User: The target is a flavodoxin-like domain-containing protein, and the binder is a 63-residue minibinder.

Target sequence: MVEGKALVLYWTKNGNTEKVARRIHDTLRNVGMTVSIDRITQELEVEYLDYNLIFLGAPVYENLSPKPVLAFLSKNRKRGGVKLLASAPEVPGVAAVPFCTYGGGHTGYNEAEPMLKHIGQYFEHEGIRVVDHLALVGGFPETEESYNTEGRFGDIRQRPDEHDLQELEGRVRGILRRLHRVLPLGTLSM

Starting design: MKVSDRDIRRAIRRVRERLGPGLPPGDEATAVVEELLARGFPLSLRDSYELLTRLVREFEAAR

Backbone model:
């Protein structure tokens, strides 16, 4: 039987999304999965059907994904080995989880949800089911300090912090517990 | 791959008995591949995708 393989893809501007991606990667590896992690670049090409579980994340820019991420999703669709079918039938054995870091100062999670759902549609159109969405609050150190201190989540300059990342680990382990009977994830140490 | 046409026809029959004959072609194709996996047939992810694509075409043509 094929060993369970996971992929963590991320784009990052200030390092917060990379921190999240690396904690996801380490959590998956620590439970016994074979895990790859890659930064999204213009040159990156990914074969989604080499993996059973795919995490893809970026910071939220204006409720949507950064343009390099959108470019990757569109380009990779042509090269990913999965042909778009009119009914987009689900391919058994693979799933995806969009993730993000976001500020949320004006309207909270509502600022993240459109971006996560939009990424999810790229996967679902290719028959890759979306099984969860992960959103972590994160600071924007390159903006005005008031944007990081006076919003709905208060002072987010140190976010995502270790407590956030420990909660993320719990979320990732929960995803694996739900999936291990329906995806070929291998033997996992839960 | 190590799944025969007989195995596939049997899986189609089981899916239709369980879920009815009126599923959309994509949903029926997914259910058939899932039926084979649940019964222990050794389909890789690429085998599953190739079979899925074939079955969608067959079910669409039969409409």
């Amino acid at each position: 039987m094929v060993e369970g393989k996971a992929l963590v893809l991320y784009w990052t501007k200030n390092g917060n999304t990379e921190k999240v991606a690396r904690r996801i990667h380490d959590t998956l590896r620590n439970v016994g999965m074979t895990v790859s992690i890659d930064r999204i670049t213009q040159e990156l090409e990914v074969e989604y059907l080499d993996y059973n579980l795919i995490f893809l994340g970026a910071p939220v820019y204006e409720n949507l994904s950064p343009k390099p991420v959108l470019a990757f999703l569109s380009k990779n669709r042509k090269r990913g080995g999965v042909k778009l079918l009119a009914s987009a039938p689900e391919v058994p054995g693979v799933a995806a989880v969009p993730f993000c870091t976001y500020g949320g100062g004006h309207t909270g999670y509502n600022e993240a949800e459109p971006m996560l759902k939009h990424i999810g549609q790229y996967f679902e159109h290719e028959g890759i089911r979306v099984v969860d969405h992960l959103a972590l609050v994160g600071g924007f150190p390159e903006t005005e300090e008031s944007y990081n201190t006076e919003g709905r989540f208060g002072d987010i300059r140190q976010r995502p912090d270790e407590h956030d990342l420990q909660e993320l680990e719990g979320r990732v382990r929960g995803i694996l517990r739900r999936l291990h009977r329906v995806l070929p994830l291998g033997t996992l140490s839960m | 791959m190590k799944v025969s046409d007989r195995d596939i026809r049997r899986a189609i029959r089981r899916v239709r008995e369980r879920l009815g004959p009126g599923l959309p072609p994509g949903d029926e194709a997914t259910a058939v591949v899932e039926e084979l996996l649940a019964r222990g047939f050794p389909l890789s992810l690429r085998d599953s995708y190739e079979l899925l694509t074939r079955l969608v075409r067959e079910f669409e043509a039969a409409r």

How does it sit?

Model: Its second and third helices meet a mostly loop-built surface. From helix 2, T30 hydrogen-bonds to the backbone of target E90, while V33, E34 and L37 rest against target P92. From helix 3, L45, Y49, L52 and V56 cover a nonpolar patch including target L49, V82, P89, V91 and V94, and R46 forms salt bridges with target E47 and D50. All structures are computed rather than measured, and every effect comes from comparing predicted interfaces.

User: Take L45→R, L52→D and V56→T. L45 touches target L49, G93 and V94, L52 touches target P89 and V91, and V56 meets that same P89. True or false: this design is predicted to bind less tightly than the start.

Model: True, by a wide margin. It finds no reliable placement, probably because charged and polar groups suit the nonpolar patch poorly. The start remains the best design so far.

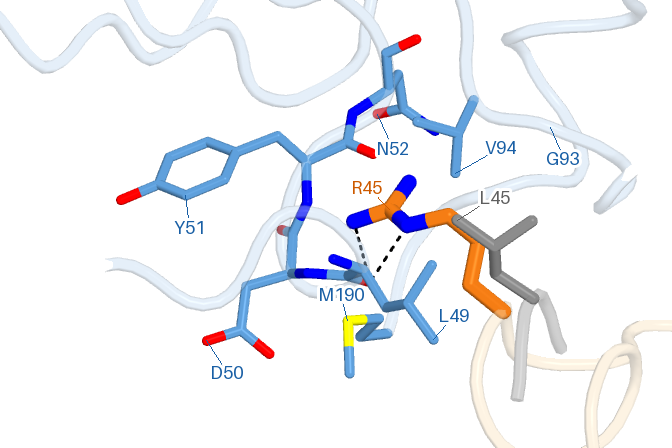
L45→R near target L49, G93 and V94, with the old side chain gray, the new one orange and target residues blue. The close-ups each come from a single predicted structure, whose polar contacts are dashed; a bond that most other predictions lack is treated as absent in the text.

User: Would L45→P, S48→N and T53→V change predicted binding? L45 lies on that patch, S48 has no lasting contact, and T53 grazes target L85.

Model: Yes, it strengthens, and all three carry forward. P45 keeps target L49 and V94, V53 still grazes target L85, and N48 meets target P92 and hydrogen-bonds to its backbone. That bond may help, though no mutation is isolated. Meanwhile, R46 loses target D50, and E34 sits near the like-charged target E90.

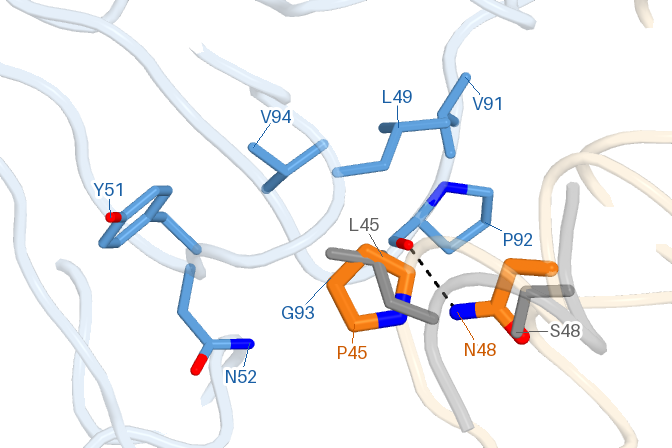
L45→P and S48→N near target L49, P92 and V94.

User: Choose one label for T30→V, P45→L and Y49→H: beneficial, detrimental or neutral. T30 bonds to target E90, and P45 touches target L49 and V94. Y49 contacts target L49, V82 and V91 and bonds to the backbone of target K83.

Model: Strongly detrimental, as predicted. Leucine regains target G93, but V30 shifts to target P89 without a hydrogen bond, H49 loses target V91 and K83, and R46 loses its bridge. Losing the tyrosine's reach and both hydroxyls probably costs most.

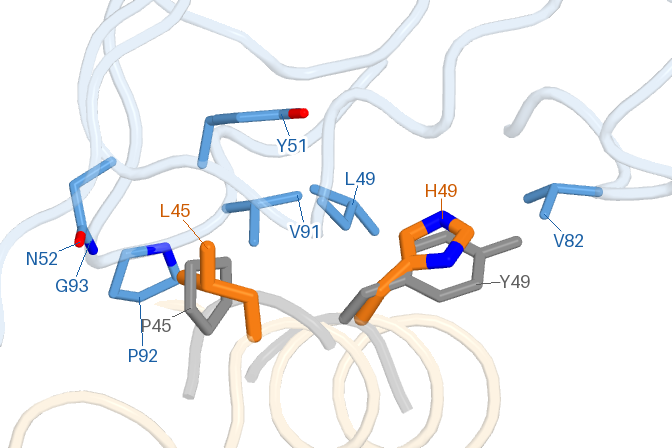
P45→L and Y49→H near target L49, V82 and V91.

User: Does E34→R improve or worsen predicted binding? E34 lies against target P92, close to target E90.

Model: It improves it, giving a new best design so far. R34 keeps the proline contact and forms a salt bridge with target E90, apparently turning repulsion into attraction.

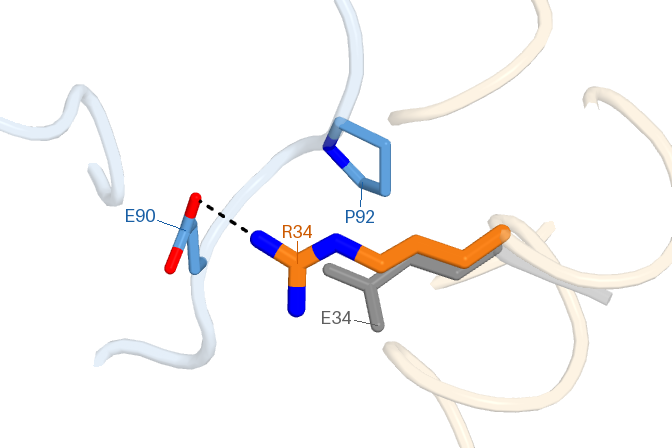
E34→R beside target E90 and P92.

User: I'm tempted to skip L37→I, where leucine rests on target P92. Would I miss a better binder?

Model: No, predicted binding is about the same, so L37 stays. Isoleucine only brushes the proline, suggesting that a snug fit here matters little.

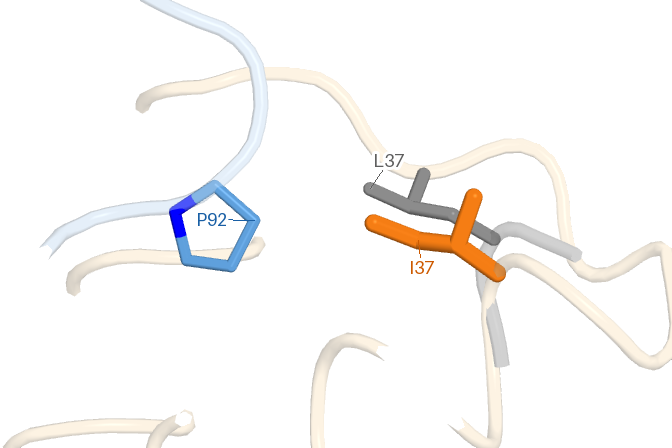
L37→I beside target P92.

User: If we swap in N48→S, R57→D and E58→L, does the modelled hold change? N48 bonds to target P92; the others make no regular contact.

Model: Not really, and none is kept. S48 loses the bond and only skims target V91 and P92, while D57 and L58 remain unengaged. The bond seems dispensable here, unless the other mutations compensate.

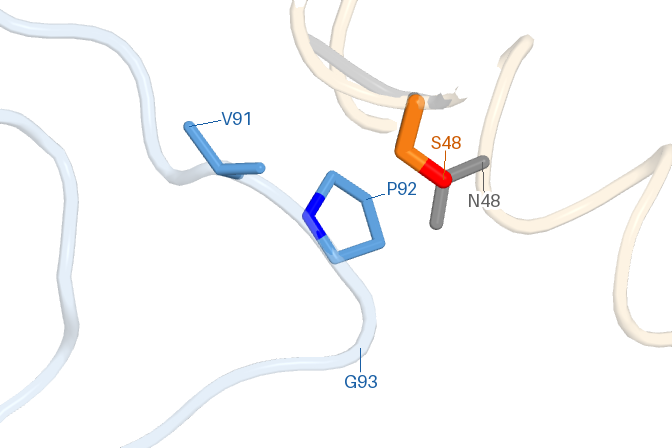
N48→S near target V91, P92 and G93.

User: Consider T30→D, L37→Q and R46→N. T30 bonds to target E90, T30 and L37 touch target P92, and R46 bridges to target E47 and touches target L49. True or false: predicted binding is weaker than for the best design so far.

Model: True, much weaker, with no dependable bound arrangement. An aspartate beside target E90 may be repelled, though the other mutations could contribute.

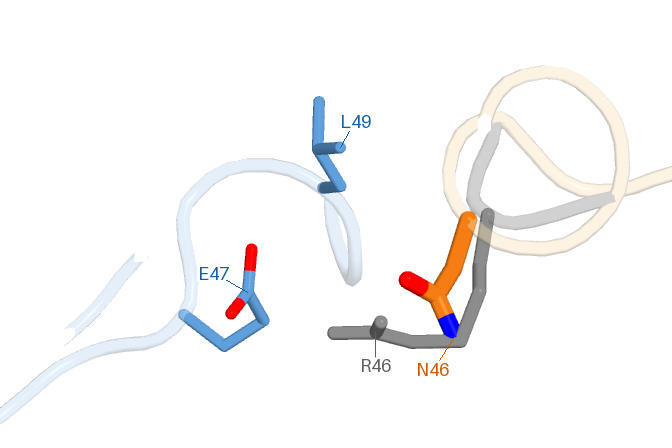
R46→N near target E47 and L49.

User: Would P42→K, at a loop position with no persistent target contact, alter predicted binding?

Model: Essentially no, and it is set aside. Lysine finds no partner either, and a new contact between L37 and target P184 brings no evident benefit.

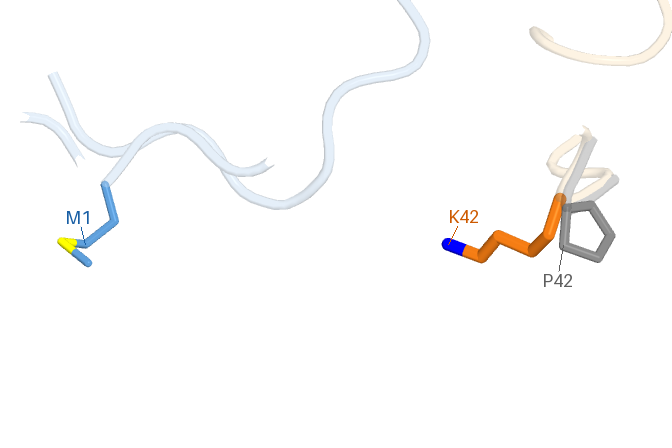
P42→K with target M1.

User: Which label fits R16→Q, N48→S and E60→R? Only N48 engages the target, at P92.

Model: Detrimental, by prediction. S48 again loses the hydrogen bond, Q16 makes no contact, and R60 grazes target L85. Since N48→S was tolerated earlier, the other mutations or the combination may be responsible; the contacts don't settle it.

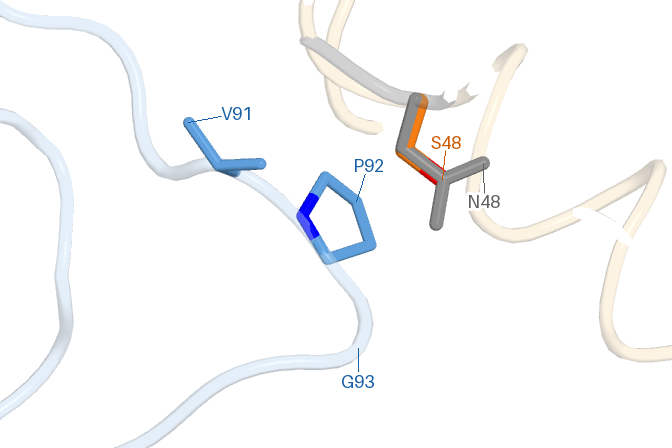
N48→S beside target V91, P92 and G93.

User: Do R34→L, P45→M and V53→P improve or worsen predicted binding? R34 bridges to target E90, P45 touches target L49 and V94, and V53 brushes target L85.

Model: They worsen it greatly, leaving no trustworthy pose. Leucine cannot form the bridge, and proline within helix 3 probably distorts it. Position 45 lies at the start of that helix, where proline is easier to accommodate.

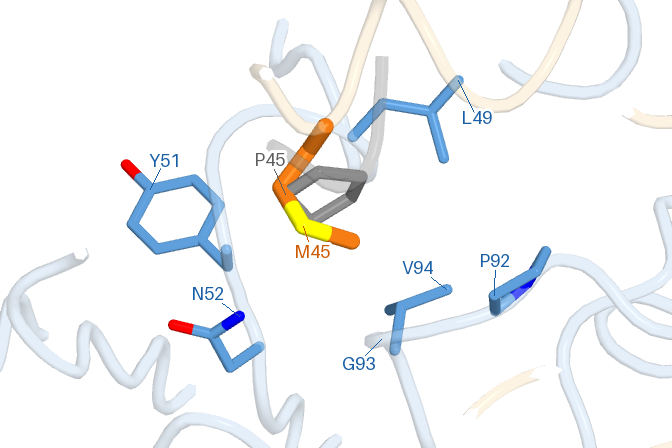
P45→M near target L49 and V94.

User: Would skipping T30→D, S44→T and R46→F mean missing a better binder? T30 bonds to target E90, S44 is unengaged, and R46 pairs with target E47.

Model: No, predicted binding falls sharply. D30 loses the hydrogen bond and most of its contact, while T44 skims target L49. F46 lies against target E47, L49 and G80 and makes a backbone hydrogen bond to that leucine, but has no salt bridge. Helix 3 gains contacts elsewhere too, apparently too little to offset the losses.

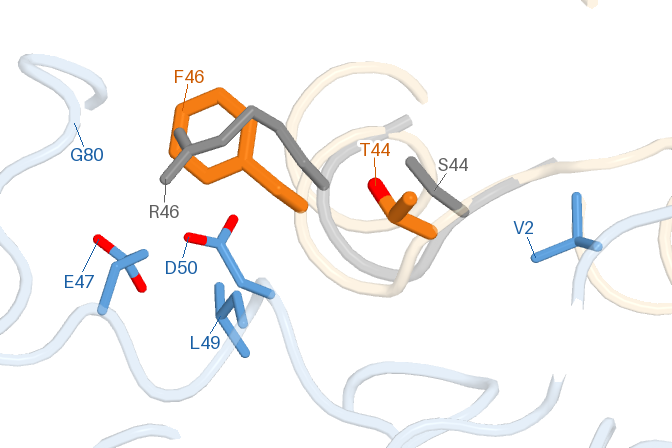
R46→F and S44→T near target E47, L49 and G80.

User: With R34→Q, P45→A and L52→P, does the modelled hold change? The old residues meet target E90 and P92, target L49 and V94, and target V91, respectively.

Model: Yes, it weakens drastically, and no convincing complex emerges. Proline at 52 is a likely culprit, removing a nonpolar contact and interrupting the helix, but it isn't tested alone.

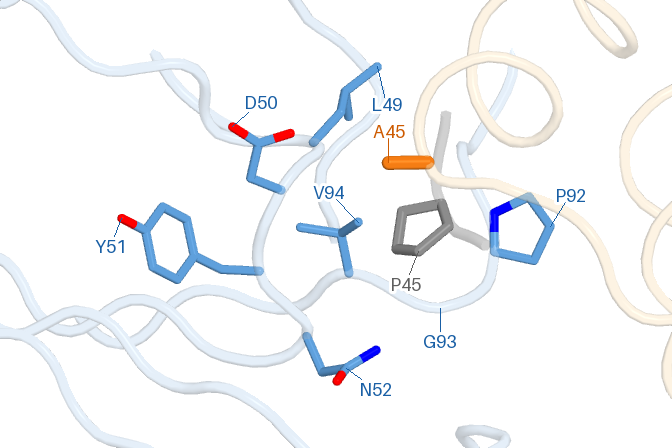
P45→A near target L49 and V94.

User: Take R34→Q, L43→K and R46→E. The arginines bridge to target E90 and E47, while L43 has no stable target contact. True or false: this is predicted to bind less tightly than the best design so far.

Model: True, far less tightly. Both bridges vanish. Q34 retains target P92, K43 finds no partner, and E46 makes only a backbone hydrogen bond with target L49. Placing an acid near target E47 plausibly adds repulsion.

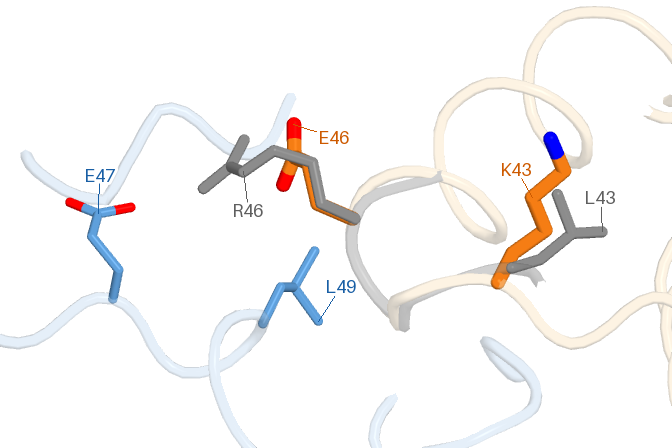
R46→E and L43→K near target E47 and L49.

User: Would P42→T, replacing that unengaged loop proline, change predicted binding?

Model: Yes, it weakens. Threonine has no lasting contact either, and lysine was tolerated here, so the contacts offer no explanation.

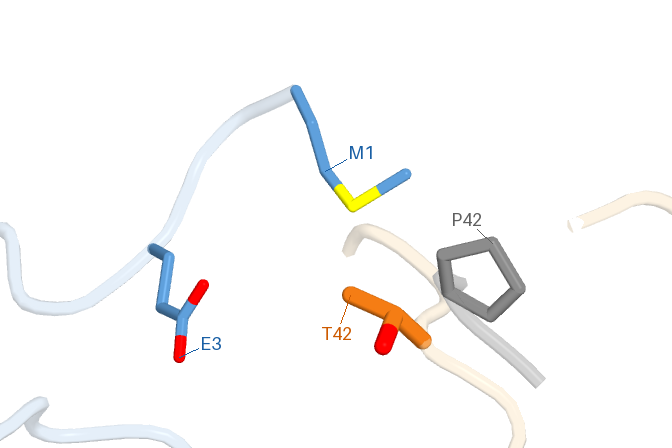
P42→T with target M1 and E3.

User: Choose a label for V33→A, R34→S and R46→S. V33 touches target P92, and the arginines pair with target E90 and E47.

Model: Neutral in the prediction, so none is adopted. A33 still meets target P92, while S34 grazes it and S46 grazes target L49. Both bridges disappear without evident cost, suggesting that avoiding acids at these positions matters more than supplying positive charge.

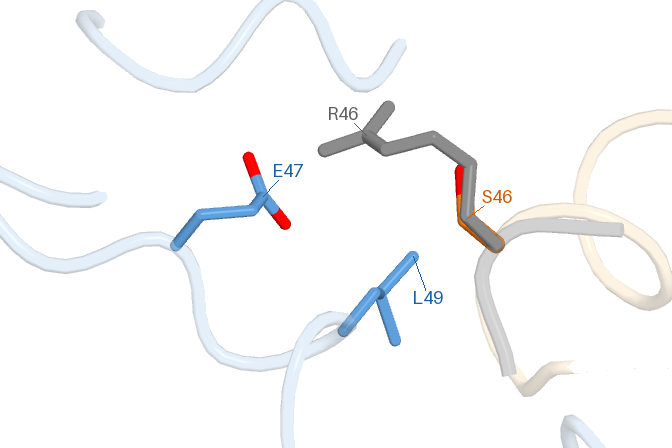
R46→S near target E47 and L49.

User: Does S4→T, in a loop that doesn't engage the target, improve or worsen predicted binding?

Model: Neither, so S4 stays. Threonine is a similar residue and also makes no contact.

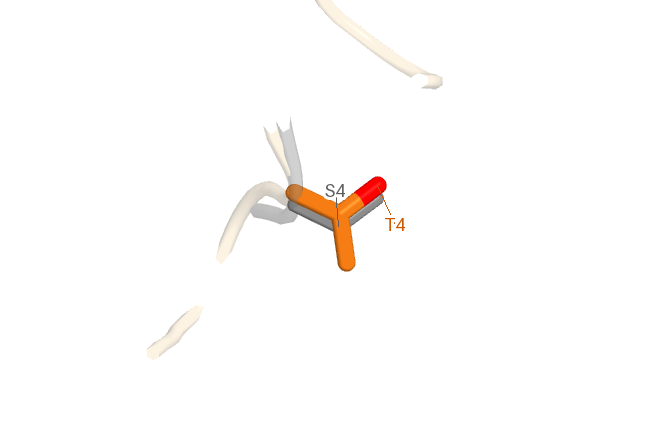
S4→T, with no target residue close enough to draw.

User: I'm tempted to skip R39→E, P42→K and R57→E, since none of the old residues holds a target contact. Would I miss a better binder?

Model: Yes, this is predicted to bind better, and all three carry forward. E57 forms a salt bridge with target K83, while E39 and K42 stay unengaged. The bridge is a plausible cause, and the shorter aspartate tried earlier made none. P42→K alone was neutral, but a contribution from R39→E remains possible.

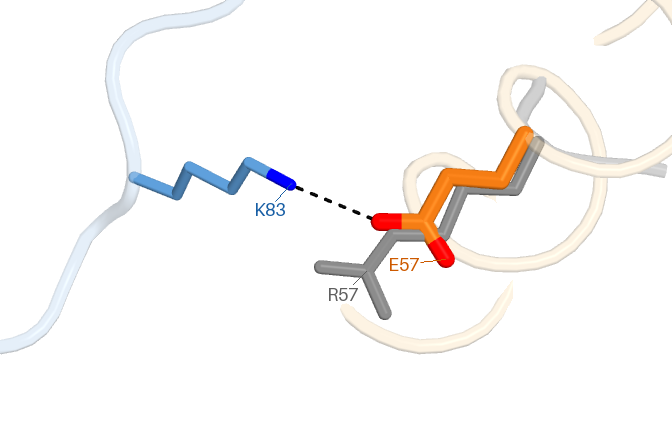
R57→E beside target K83.

User: If we swap S4→T into this design, where S4 still touches no target residue, does the modelled hold change?

Model: Not really. T4 again stays clear of the interface and is not kept.

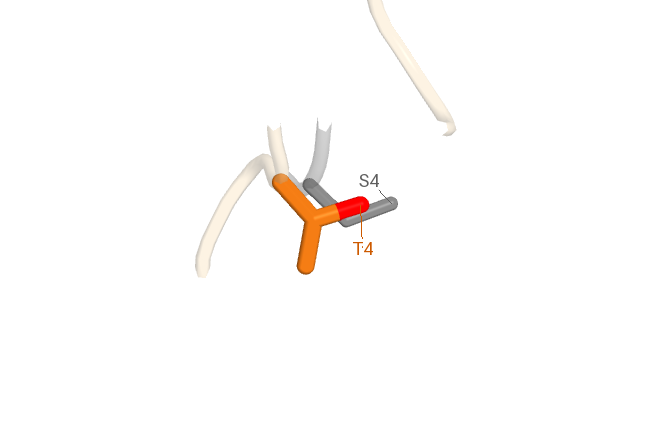
S4→T, shown without any nearby target residue.

User: Which design is best overall?

Model: The one carrying E34→R, R39→E, P42→K, L45→P, S48→N, T53→V and R57→E. It has a confidently modelled interface and is predicted to bind far better than the start.

Final design: MKVSDRDIRRAIRRVRERLGPGLPPGDEATAVVRELLAEGFKLSPRDNYELLVRLVEEFEAAR

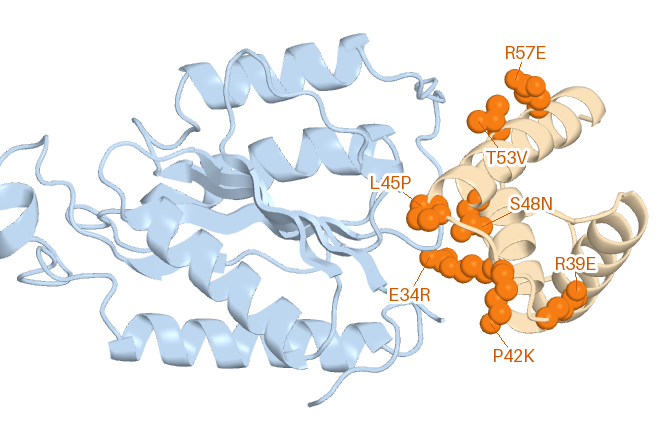
The final complex, with the target pale blue, the binder pale orange and side chains that differ from the start as orange spheres.

User: What does this target want from a binder?

Model: The predictions favor a nonpolar center with backbone hydrogen bonds around it. Binder P45, Y49 and L52 cover target L49, V82, P89, V91 and V94, while a small nonpolar residue at 33 meets target P92. T30 and Y49 bond to the backbone of target E90 and K83. Every design replacing T30, Y49 or L52 fares much worse, though always with other mutations present. N48 adds a bond to target P92 that seems less essential.

Around the edge, they favor complementary charges: arginine at 34 for target E90, arginine at 46 for target E47, and glutamate at 57 for target K83. Serines at 34 and 46 are tolerated alongside A33. The predictions argue against acids at 30, 34 or 46, charges on the nonpolar patch, and proline in the middle of helix 3.